# Designing a minibinder for a deazaflavin-dependent oxidoreductase

The target is a nitroreductase family deazaflavin-dependent oxidoreductase from unclassified Halobacteriales.

Target sequence: MTGTDERPVSAVEPPLPETAYRFVNPLFEALLRSPLHFLVSDRLLLIAFTGRRSGREFTTPVAYDRKDETLAITSTTDSDWWRNLRGGQPVTVHLQGKRQRAIAELTEDTEAIAQYLRRYIERNGTENTGVVGVRIEDGHTPTLDELRQAAEDIVVVRVYLDGSWRGS

Starting binder: QPYTYTADELRSAFNYYGPGEDDDDNEPRRRRRRRRRAAIARAPLSPDDLRAIIDFLLQFLAVILENN

Backbone model:
């Protein structure tokens, strides 16, 4: 038992060791590209982006939250993949079997992330916060300070399917 | 322990270890992380890693089937 895992509001930790993702990520990428994508595509999508230094394309399955034409993808500050999305970058997503181009924007500001988490919880309650990378102890009402603490380990990638990030 | 994860927590597991490059190679902690990840990519899959994968896939499948 780790003491840090007992906080009432915390970032969800990966259930697999990092080495296992060598196997699991390609498996789910293949599934999401196949006719069987419907088994998981309501909660998982593929995001493809260009490595800024190499010019190589990288693709990864990720969980997402959708509101209207905006997707939100929560990751950790320790991950590398989202760092290629700074400055508003083009991406390709495979969303529910449809491949489409979009623009991705990164949010790294802790207060902005905490306000995003608060608004998500106000909209959806505390029972399904795993989609945004947060675990909340059953029956606990999170305070904004607790969300700020969790947000220190969190980044949010927003994907704008209709290009709306420029229209604001 | 794996059975304590919700379906959404299991799905969000994919958000941590995707491939990529960072924009700043001047950070020593980032360089150590990159070296460690390269070593992990070349390491043989341990029996414990295989067990974790199987347990994860079984739980994921159970979640999918329960929603049918």
């Amino acid at each position: 038992m780790t003491g840090t895992d007992e906080r009432p509001v915390s970032a969800v930790e990966p259930p697999l060791p990092e080495t296992a993702y060598r196997f699991v990520n390609p498996l789910f990428e293949a599934l999401l590209r196949s006719p069987l994508h419907f088994l998981v595509s309501d909660r998982l999508l593929l995001i493809a982006f260009t490595g800024r230094r190499s010019g190589r394309e990288f693709t990864t399955p990720v969980a997402y939250d959708r509101k209207d034409e905006t997707l939100a993808i929560t990751s950790t500050t320790d991950s590398d993949w989202w760092r290629n999305l700074r400055g508003g970058q083009p991406v390709t997503v495979h969303l529910q079997g449809k491949r489409q181009r979009a623009i991705a924007e990164l949010t790294e500001d802790t207060e902005a992330i905490a306000q995003y988490l608060r608004r998500y919880i106000e909209r959806n309650g505390t029972e399904n916060t795993g989609v945004v990378g947060v675990r909340i102890e059953d029956g606990h009402t999170p305070t904004l300070d607790e969300l700020r603490q969790a947000a220190e380990d969190i980044v949010v990638v927003r994907v704008y399917l209709d290009g709306s990030w420029r229209g604001s | 322990q794996p059975y304590t994860y919700t379906a959404d927590e299991l799905r969000s597991a994919f958000n941590y270890y995707g491939p990529g490059e960072d924009d700043d190679d001047n950070e020593p902690r980032r360089r150590r992380r990159r070296r460690r990840r390269a070593a992990i990519a070349r390491a043989p899959l341990s029996p414990d890693d295989l067990r974790a994968i199987i347990d994860f896939l079984l739980q994921f499948l159970a979640v999918i089937l329960e929603n049918n």

All structures and binding outcomes here are computed, not measured.

## Y5E, Y17R and R33Y

Binder Y5 touches target E13 and P15, binder Y17 lies against target P14, E18 and Y21, and binder R33 forms a salt bridge with target D78. True or false: this variant is predicted to bind less tightly than the starting design.

True, by a wide margin. No reliable pose emerges, so the responsible change is unknown. The starting binder remains the working design.

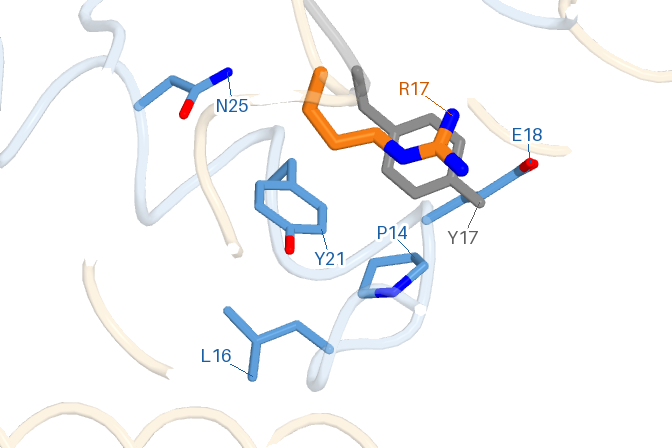
Y17R with target P14, L16, E18, Y21 and N25, showing the old side chain in gray, the new in orange and target residues in blue. Dashes in these pictures mark polar contacts in a single prediction; the description keeps to bonds found in a majority of the models.

## E9W and D25W

Binder E9 touches target V12 and pairs with R135, while binder D25 has no lasting contact. Is this variant a stronger predicted binder?

No, it is weaker, and is dropped. Binder W9 rests on target V12 and P15, and binder W25 on target R53. The added packing apparently does not pay off, though neither change is tested alone.

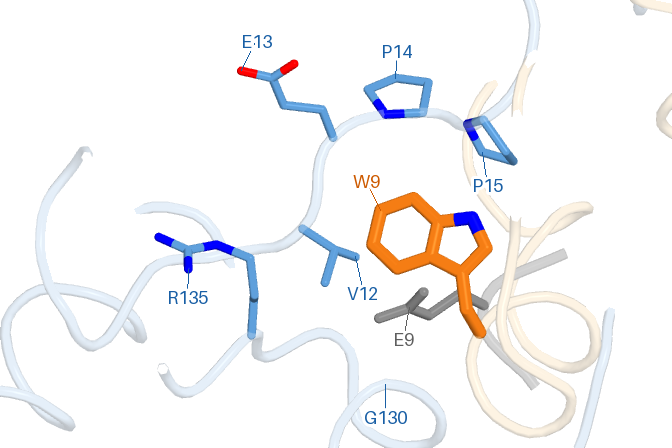
E9W with target V12, P15 and R135.

## V63F

Binder V63, in the third helix, makes no consistent target contact. Would ordering V63F be expected to give you a better binder?

Yes, and it becomes the working design. The ring only grazes target R43, which hardly explains the gain. The effect may be indirect, since binder D8 and R11 acquire hydrogen bonds to the target loop spanning E127 to G130.

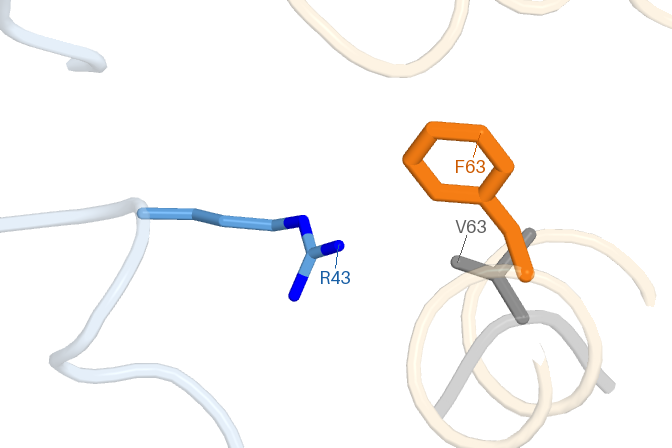
V63F with target R43.

## R11I and S12R

In the first helix, binder R11 hydrogen-bonds to target E127 and N128, and binder S12 touches target V12. Say what these changes do to the modelled interaction.

They tighten it, and both are kept. Binder I11 settles against target R43, L44 and A63. Binder R12 hydrogen-bonds to target T74 and the V131 backbone, lying along G130 to G133. The pair plausibly puts a nonpolar side chain on a partly greasy patch and a long donor beside backbone carbonyls.

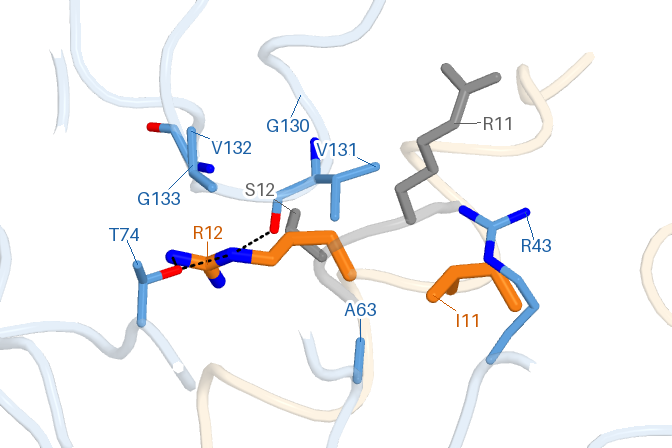
R11I and S12R with target R43, A63, T74 and G130 to G133.

## A13K, P19V and I64M

Binder A13 sits against target P15, binder P19 brushes the target strand at F58 to T60, and binder I64 contacts target L39 and V40. What is the net effect on predicted binding?

A large loss, so the variant is dropped. No dependable pose remains to inspect. Lysine might crowd the space alanine occupies, but any of the changes could be responsible.

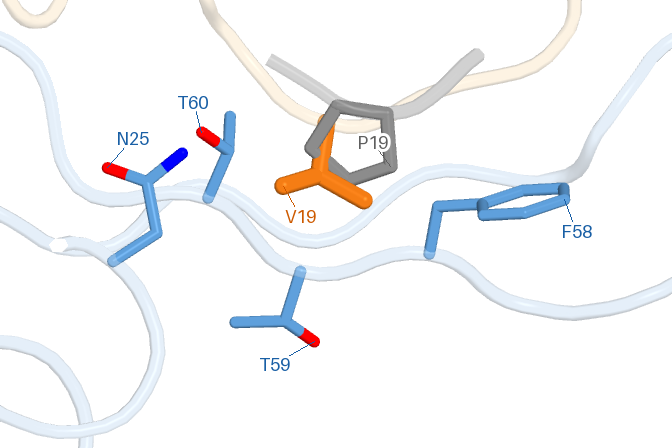
P19V with target N25, F58, T59 and T60.

## G18P, P19D and D23V

In the loop after the first helix, binder G18 and P19 only skim the target around T60 and W81, while binder D23 pairs with target R86. Up, down or flat: where does predicted binding go?

Up, and all three join the working design. Binder P18 nestles against target T60, V62 and W81, binder D19 hydrogen-bonds to target N25 and T60, and binder V23 meets target R83 and N84. Firmer contacts probably help, and proline may stiffen the loop, but the credit is shared.

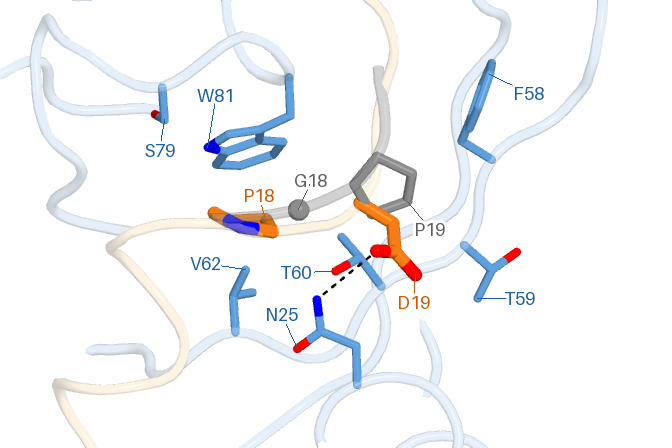
G18P and P19D with target N25, T60, V62 and W81.

## R30L

Binder R30, in the second helix, pairs with target D80 but also lies against the positive R83. True or false: R30L is predicted to bind less tightly than the working design.

False; binding is roughly equal, and arginine stays. Leucine makes only glancing contact with target R83. Losing an attraction and a repulsion together may cancel out.

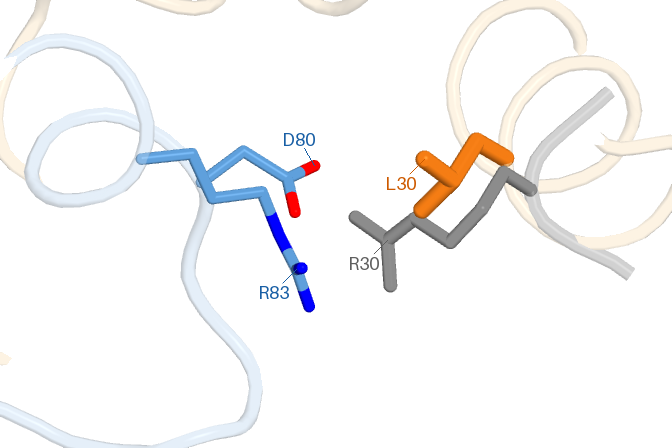
R30L with target D80 and R83.

## Y16F and E21I

Binder Y16 covers target E13 to P15 and T76, and hydrogen-bonds to the V12 backbone. Binder E21 makes a hydrogen-bond network with target R52 to S54. Is this variant a stronger predicted binder?

No, it binds about as well, and is not kept. Binder F16 preserves the ring packing, suggesting the hydroxyl is dispensable. Binder I21 loses the network, but neighboring binder D22 picks up target G51 and R52, perhaps compensating.

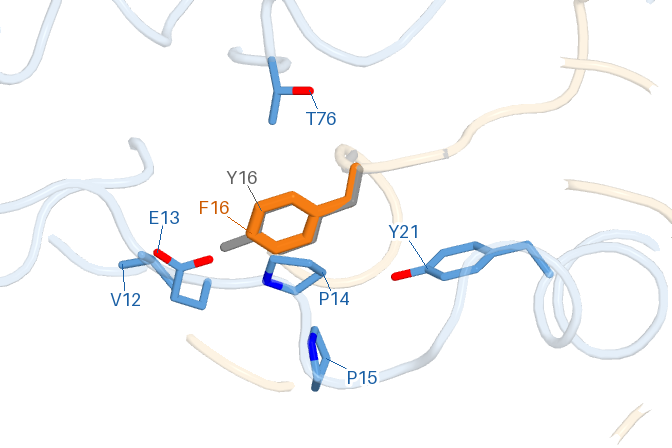
Y16F with target V12 to P15 and T76.

## Y17R and E21T

Binder Y17 rests on target E18 and Y21, while binder E21 holds the target loop at R52 to S54. Would ordering this variant be expected to give you a better binder?

No, a worse one, so it is set aside. Binder R17 shifts to target T59 and W81, and binder T21 to target D80 and W81. Both leave their former partners, suggesting a less favorable arrangement of the loop.

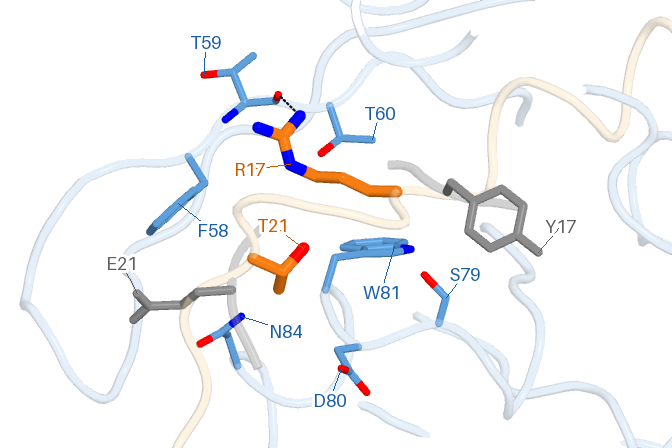
Y17R and E21T with target T59, D80 and W81.

## D8N and D22G

Binder D8 forms a salt bridge with target R43 and touches G130 and V131. Binder D22 lies against target D80, a like charge. Say what these changes do to the modelled interaction.

They loosen it greatly and are dropped. Binder N8 contacts target G130 without the salt bridge, and binder G22 has only a backbone hydrogen bond to target R52. Lost charge pairing, lost packing or a floppier loop could each contribute.

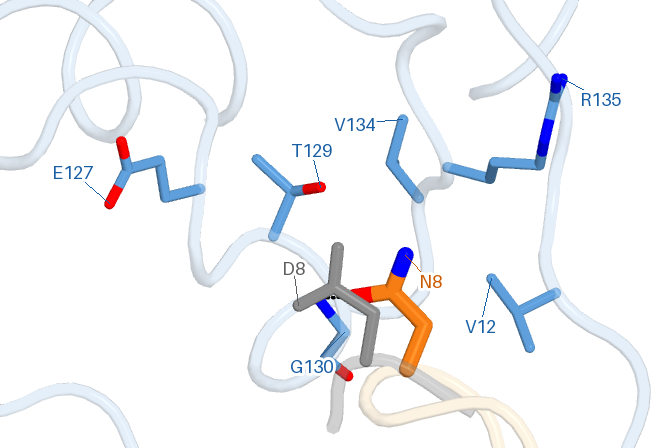
D8N with target V12, T129, G130 and R135, with the old binder laid onto the new pose.

## F56N

Binder F56, in the third helix, lies on target P15 and L16. What is the net effect of F56N on predicted binding?

A large loss, so phenylalanine stays. Asparagine hydrogen-bonds to the target P15 backbone but gives up the packing. A small polar group is probably a poor cover for these nonpolar side chains.

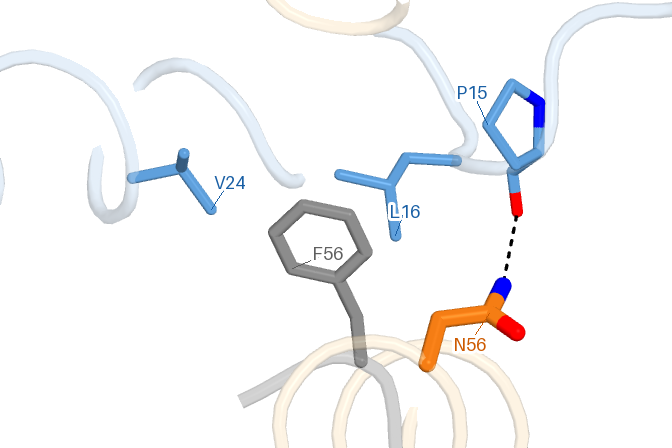
F56N with target P15, L16 and V24.

## D22V

Binder D22 puts its negative charge beside target D80 and hydrogen-bonds through its backbone to R53. Up, down or flat: where does D22V send predicted binding?

Up, and it enters the working design. Valine keeps the backbone bond and still touches target D80, presumably without repulsion. Glycine also removed the charge, but offered no side chain for packing and came with D8N.

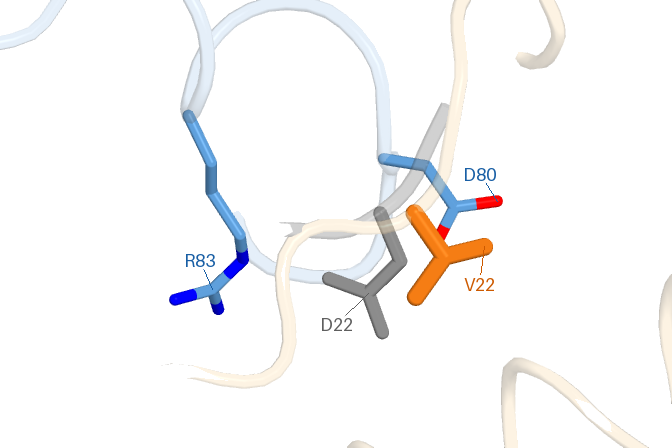
D22V with target D80 and R83.

## D8A, Y16S and D19P

Binder D8 pairs with target R43, binder Y16 covers target E13 to P15 and T76, and binder D19 hydrogen-bonds to target N25 and T60. True or false: this variant is predicted to bind less tightly than the working design.

True, much less tightly, and it is dropped. Binder A8, S16 and P19 retain only packing on target G130, P14 and T60, respectively. A salt bridge, a ring and several hydrogen bonds vanish together, so their costs cannot be separated.

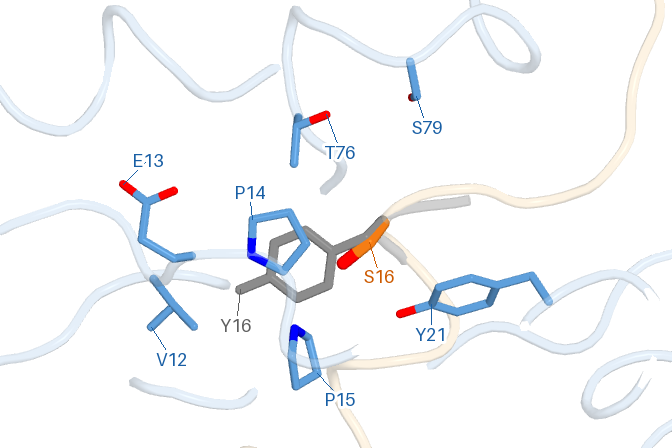
Y16S with target V12 to P15, T76 and S79.

## E21Y

Binder E21 hydrogen-bonds to target R53 and S54, pairs with the R53 charge, and touches G51 and F58. Is E21Y a stronger predicted binder?

No, it is far weaker, so glutamate stays. Tyrosine finds no lasting contact, and binder F14 and N15 lose some packing. Because isoleucine was tolerated alongside Y16F, the lost network is probably not the whole explanation; the bulky ring may also unsettle the loop.

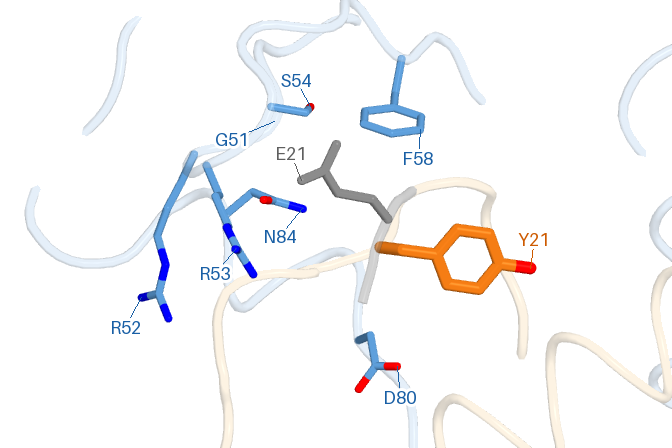
E21Y with target G51 to S54 and F58.

## E9K and N68Q

Binder E9 pairs with target R135 and touches V12, while the binder's terminal N68 rests on target L39. Would ordering this variant be expected to give you a better binder?

No, an equivalent one, so the working design stands. Binder K9 lies on target V12 and P15, and binder Q68 brushes target F38 and L39. The R135 salt bridge seems dispensable, which suggests its loss does not by itself explain the earlier result with E9W and D25W.

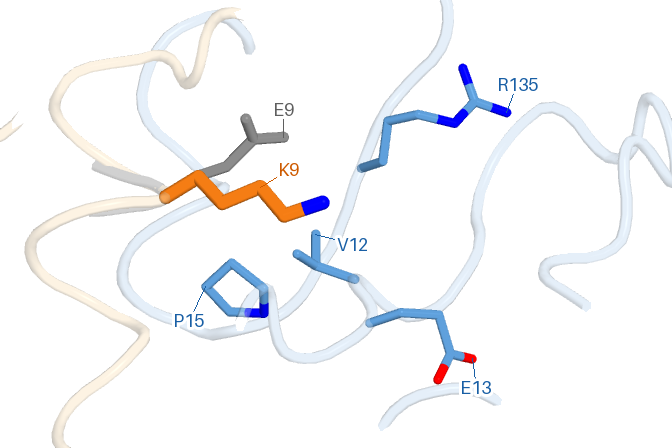
E9K with target V12, P15 and R135.

## I40M and A41G

In the second helix, binder I40 touches target E18 and T19, and both it and binder A41 hydrogen-bond through their backbones to target R22. Say what these changes do to the modelled interaction.

Nothing notable, and neither is kept. Binder M40 retains target E18 and the R22 bond, while binder G41 barely reaches R22. A contact made through the backbone may leave some freedom in the side chain.

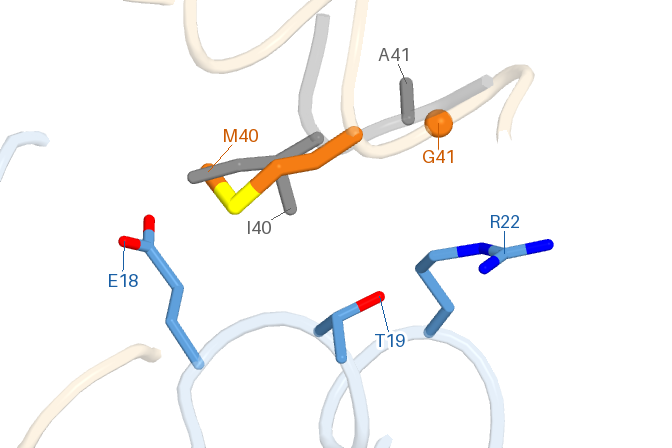
I40M and A41G with target E18, T19 and R22.

## N15L and F60M

Binder N15 hydrogen-bonds to the backbones of target A63 and T74, and binder F60 lies on target F28 and V40. What is the net effect on predicted binding?

A large loss, so both are dropped. Binder L15 touches target T74 and V131 but cannot make the amide's hydrogen bonds, and binder M60 keeps only target F28. Unsatisfied backbone groups are a plausible cause, though methionine may contribute.

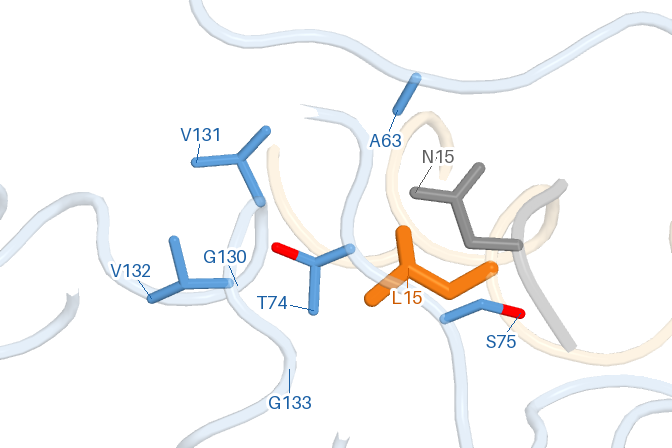
N15L with target A63, T74, S75 and V131.

## D49E, A52M and F60Y

Along the third helix, binder D49 touches target P17, binder A52 grazes target L16 and P17, and binder F60 meets target F28 and V40. Up, down or flat: where does predicted binding go?

Flat, and the working design is unchanged. Binder E49 hydrogen-bonds to target T19, binder M52 packs against target P17, and binder Y60 keeps target F28. These conservative or peripheral changes seem tolerated, as does the accompanying loss of binder D8's salt bridge to target R43.

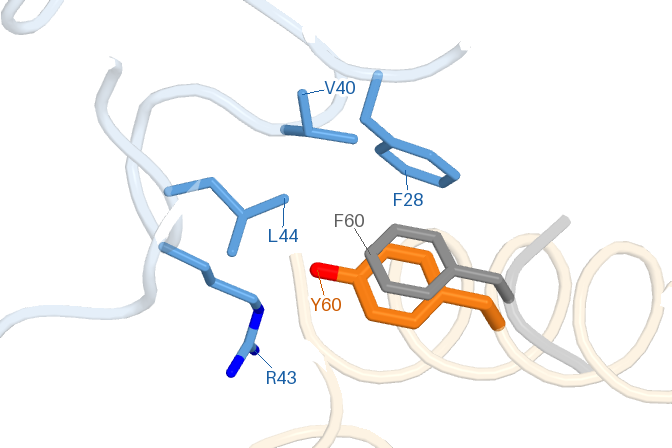
F60Y with target F28, V40, R43 and L44.

## R33Y

Binder R33 now forms salt bridges with target E18 and D80. True or false: R33Y alone is predicted to bind less tightly than the working design.

True, so arginine stays. Tyrosine still touches target D80 but makes neither salt bridge, and this acidic patch likely prefers a positive partner. The loss is smaller than when R33Y came with Y5E and Y17R, though the background differs.

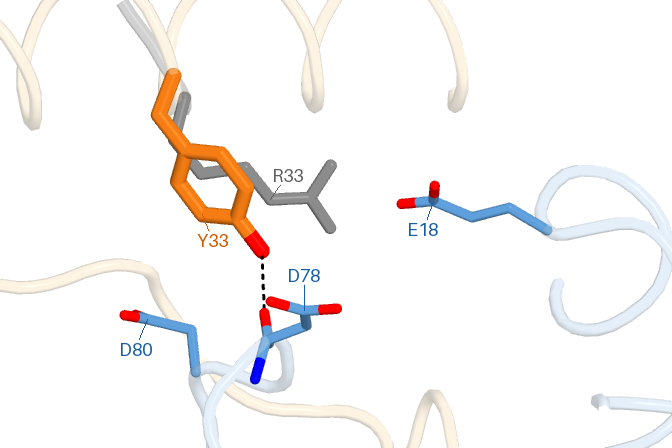
R33Y with target E18, D78 and D80.

## What this target wants from a binder

The best design carries R11I, S12R, G18P, P19D, D22V, D23V and V63F. It is predicted to bind far better than the start, with a confidently modelled interface.

Final binder: QPYTYTADELIRAFNYYPDGEVVDDNEPRRRRRRRRRAAIARAPLSPDDLRAIIDFLLQFLAFILENN

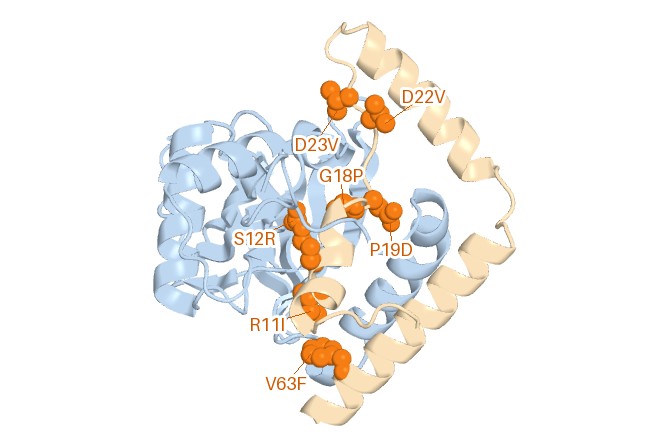
The whole final complex, with the target pale blue, the binder pale orange and side chains that differ from the start as orange spheres.

In the binder's first helix, the predictions favor nonpolar I11 near target L44 and A63, R12 along target T74 and G130 to G133, and N15 bonding to the target backbone. Position 16 appears to need a ring over target P14 and P15, and aspartate is the safer choice at 8. Most of this evidence comes from grouped changes. Binder F14 packs widely, including on target V24, F28 and L44, but is untested.

In the following loop, the predictions favor binder Y17 against target Y21, P18 against target W81, D19 beside target N25, E21 at target R53 and S54, and valines at 22 and 23. Further along, they favor a positive side chain at binder 33 facing target E18 and D80, and a nonpolar ring at 56 over target P15 and L16. Phenylalanine at 63 helps for unclear reasons. Binder positions 9, 30, 40, 41, 49, 52 and 68 tolerate some substitutions without predicted gain.

The clearest things to avoid, judging from single changes, are asparagine at binder 56, tyrosine at 21 or 33, and a negative charge at 22 beside target D80.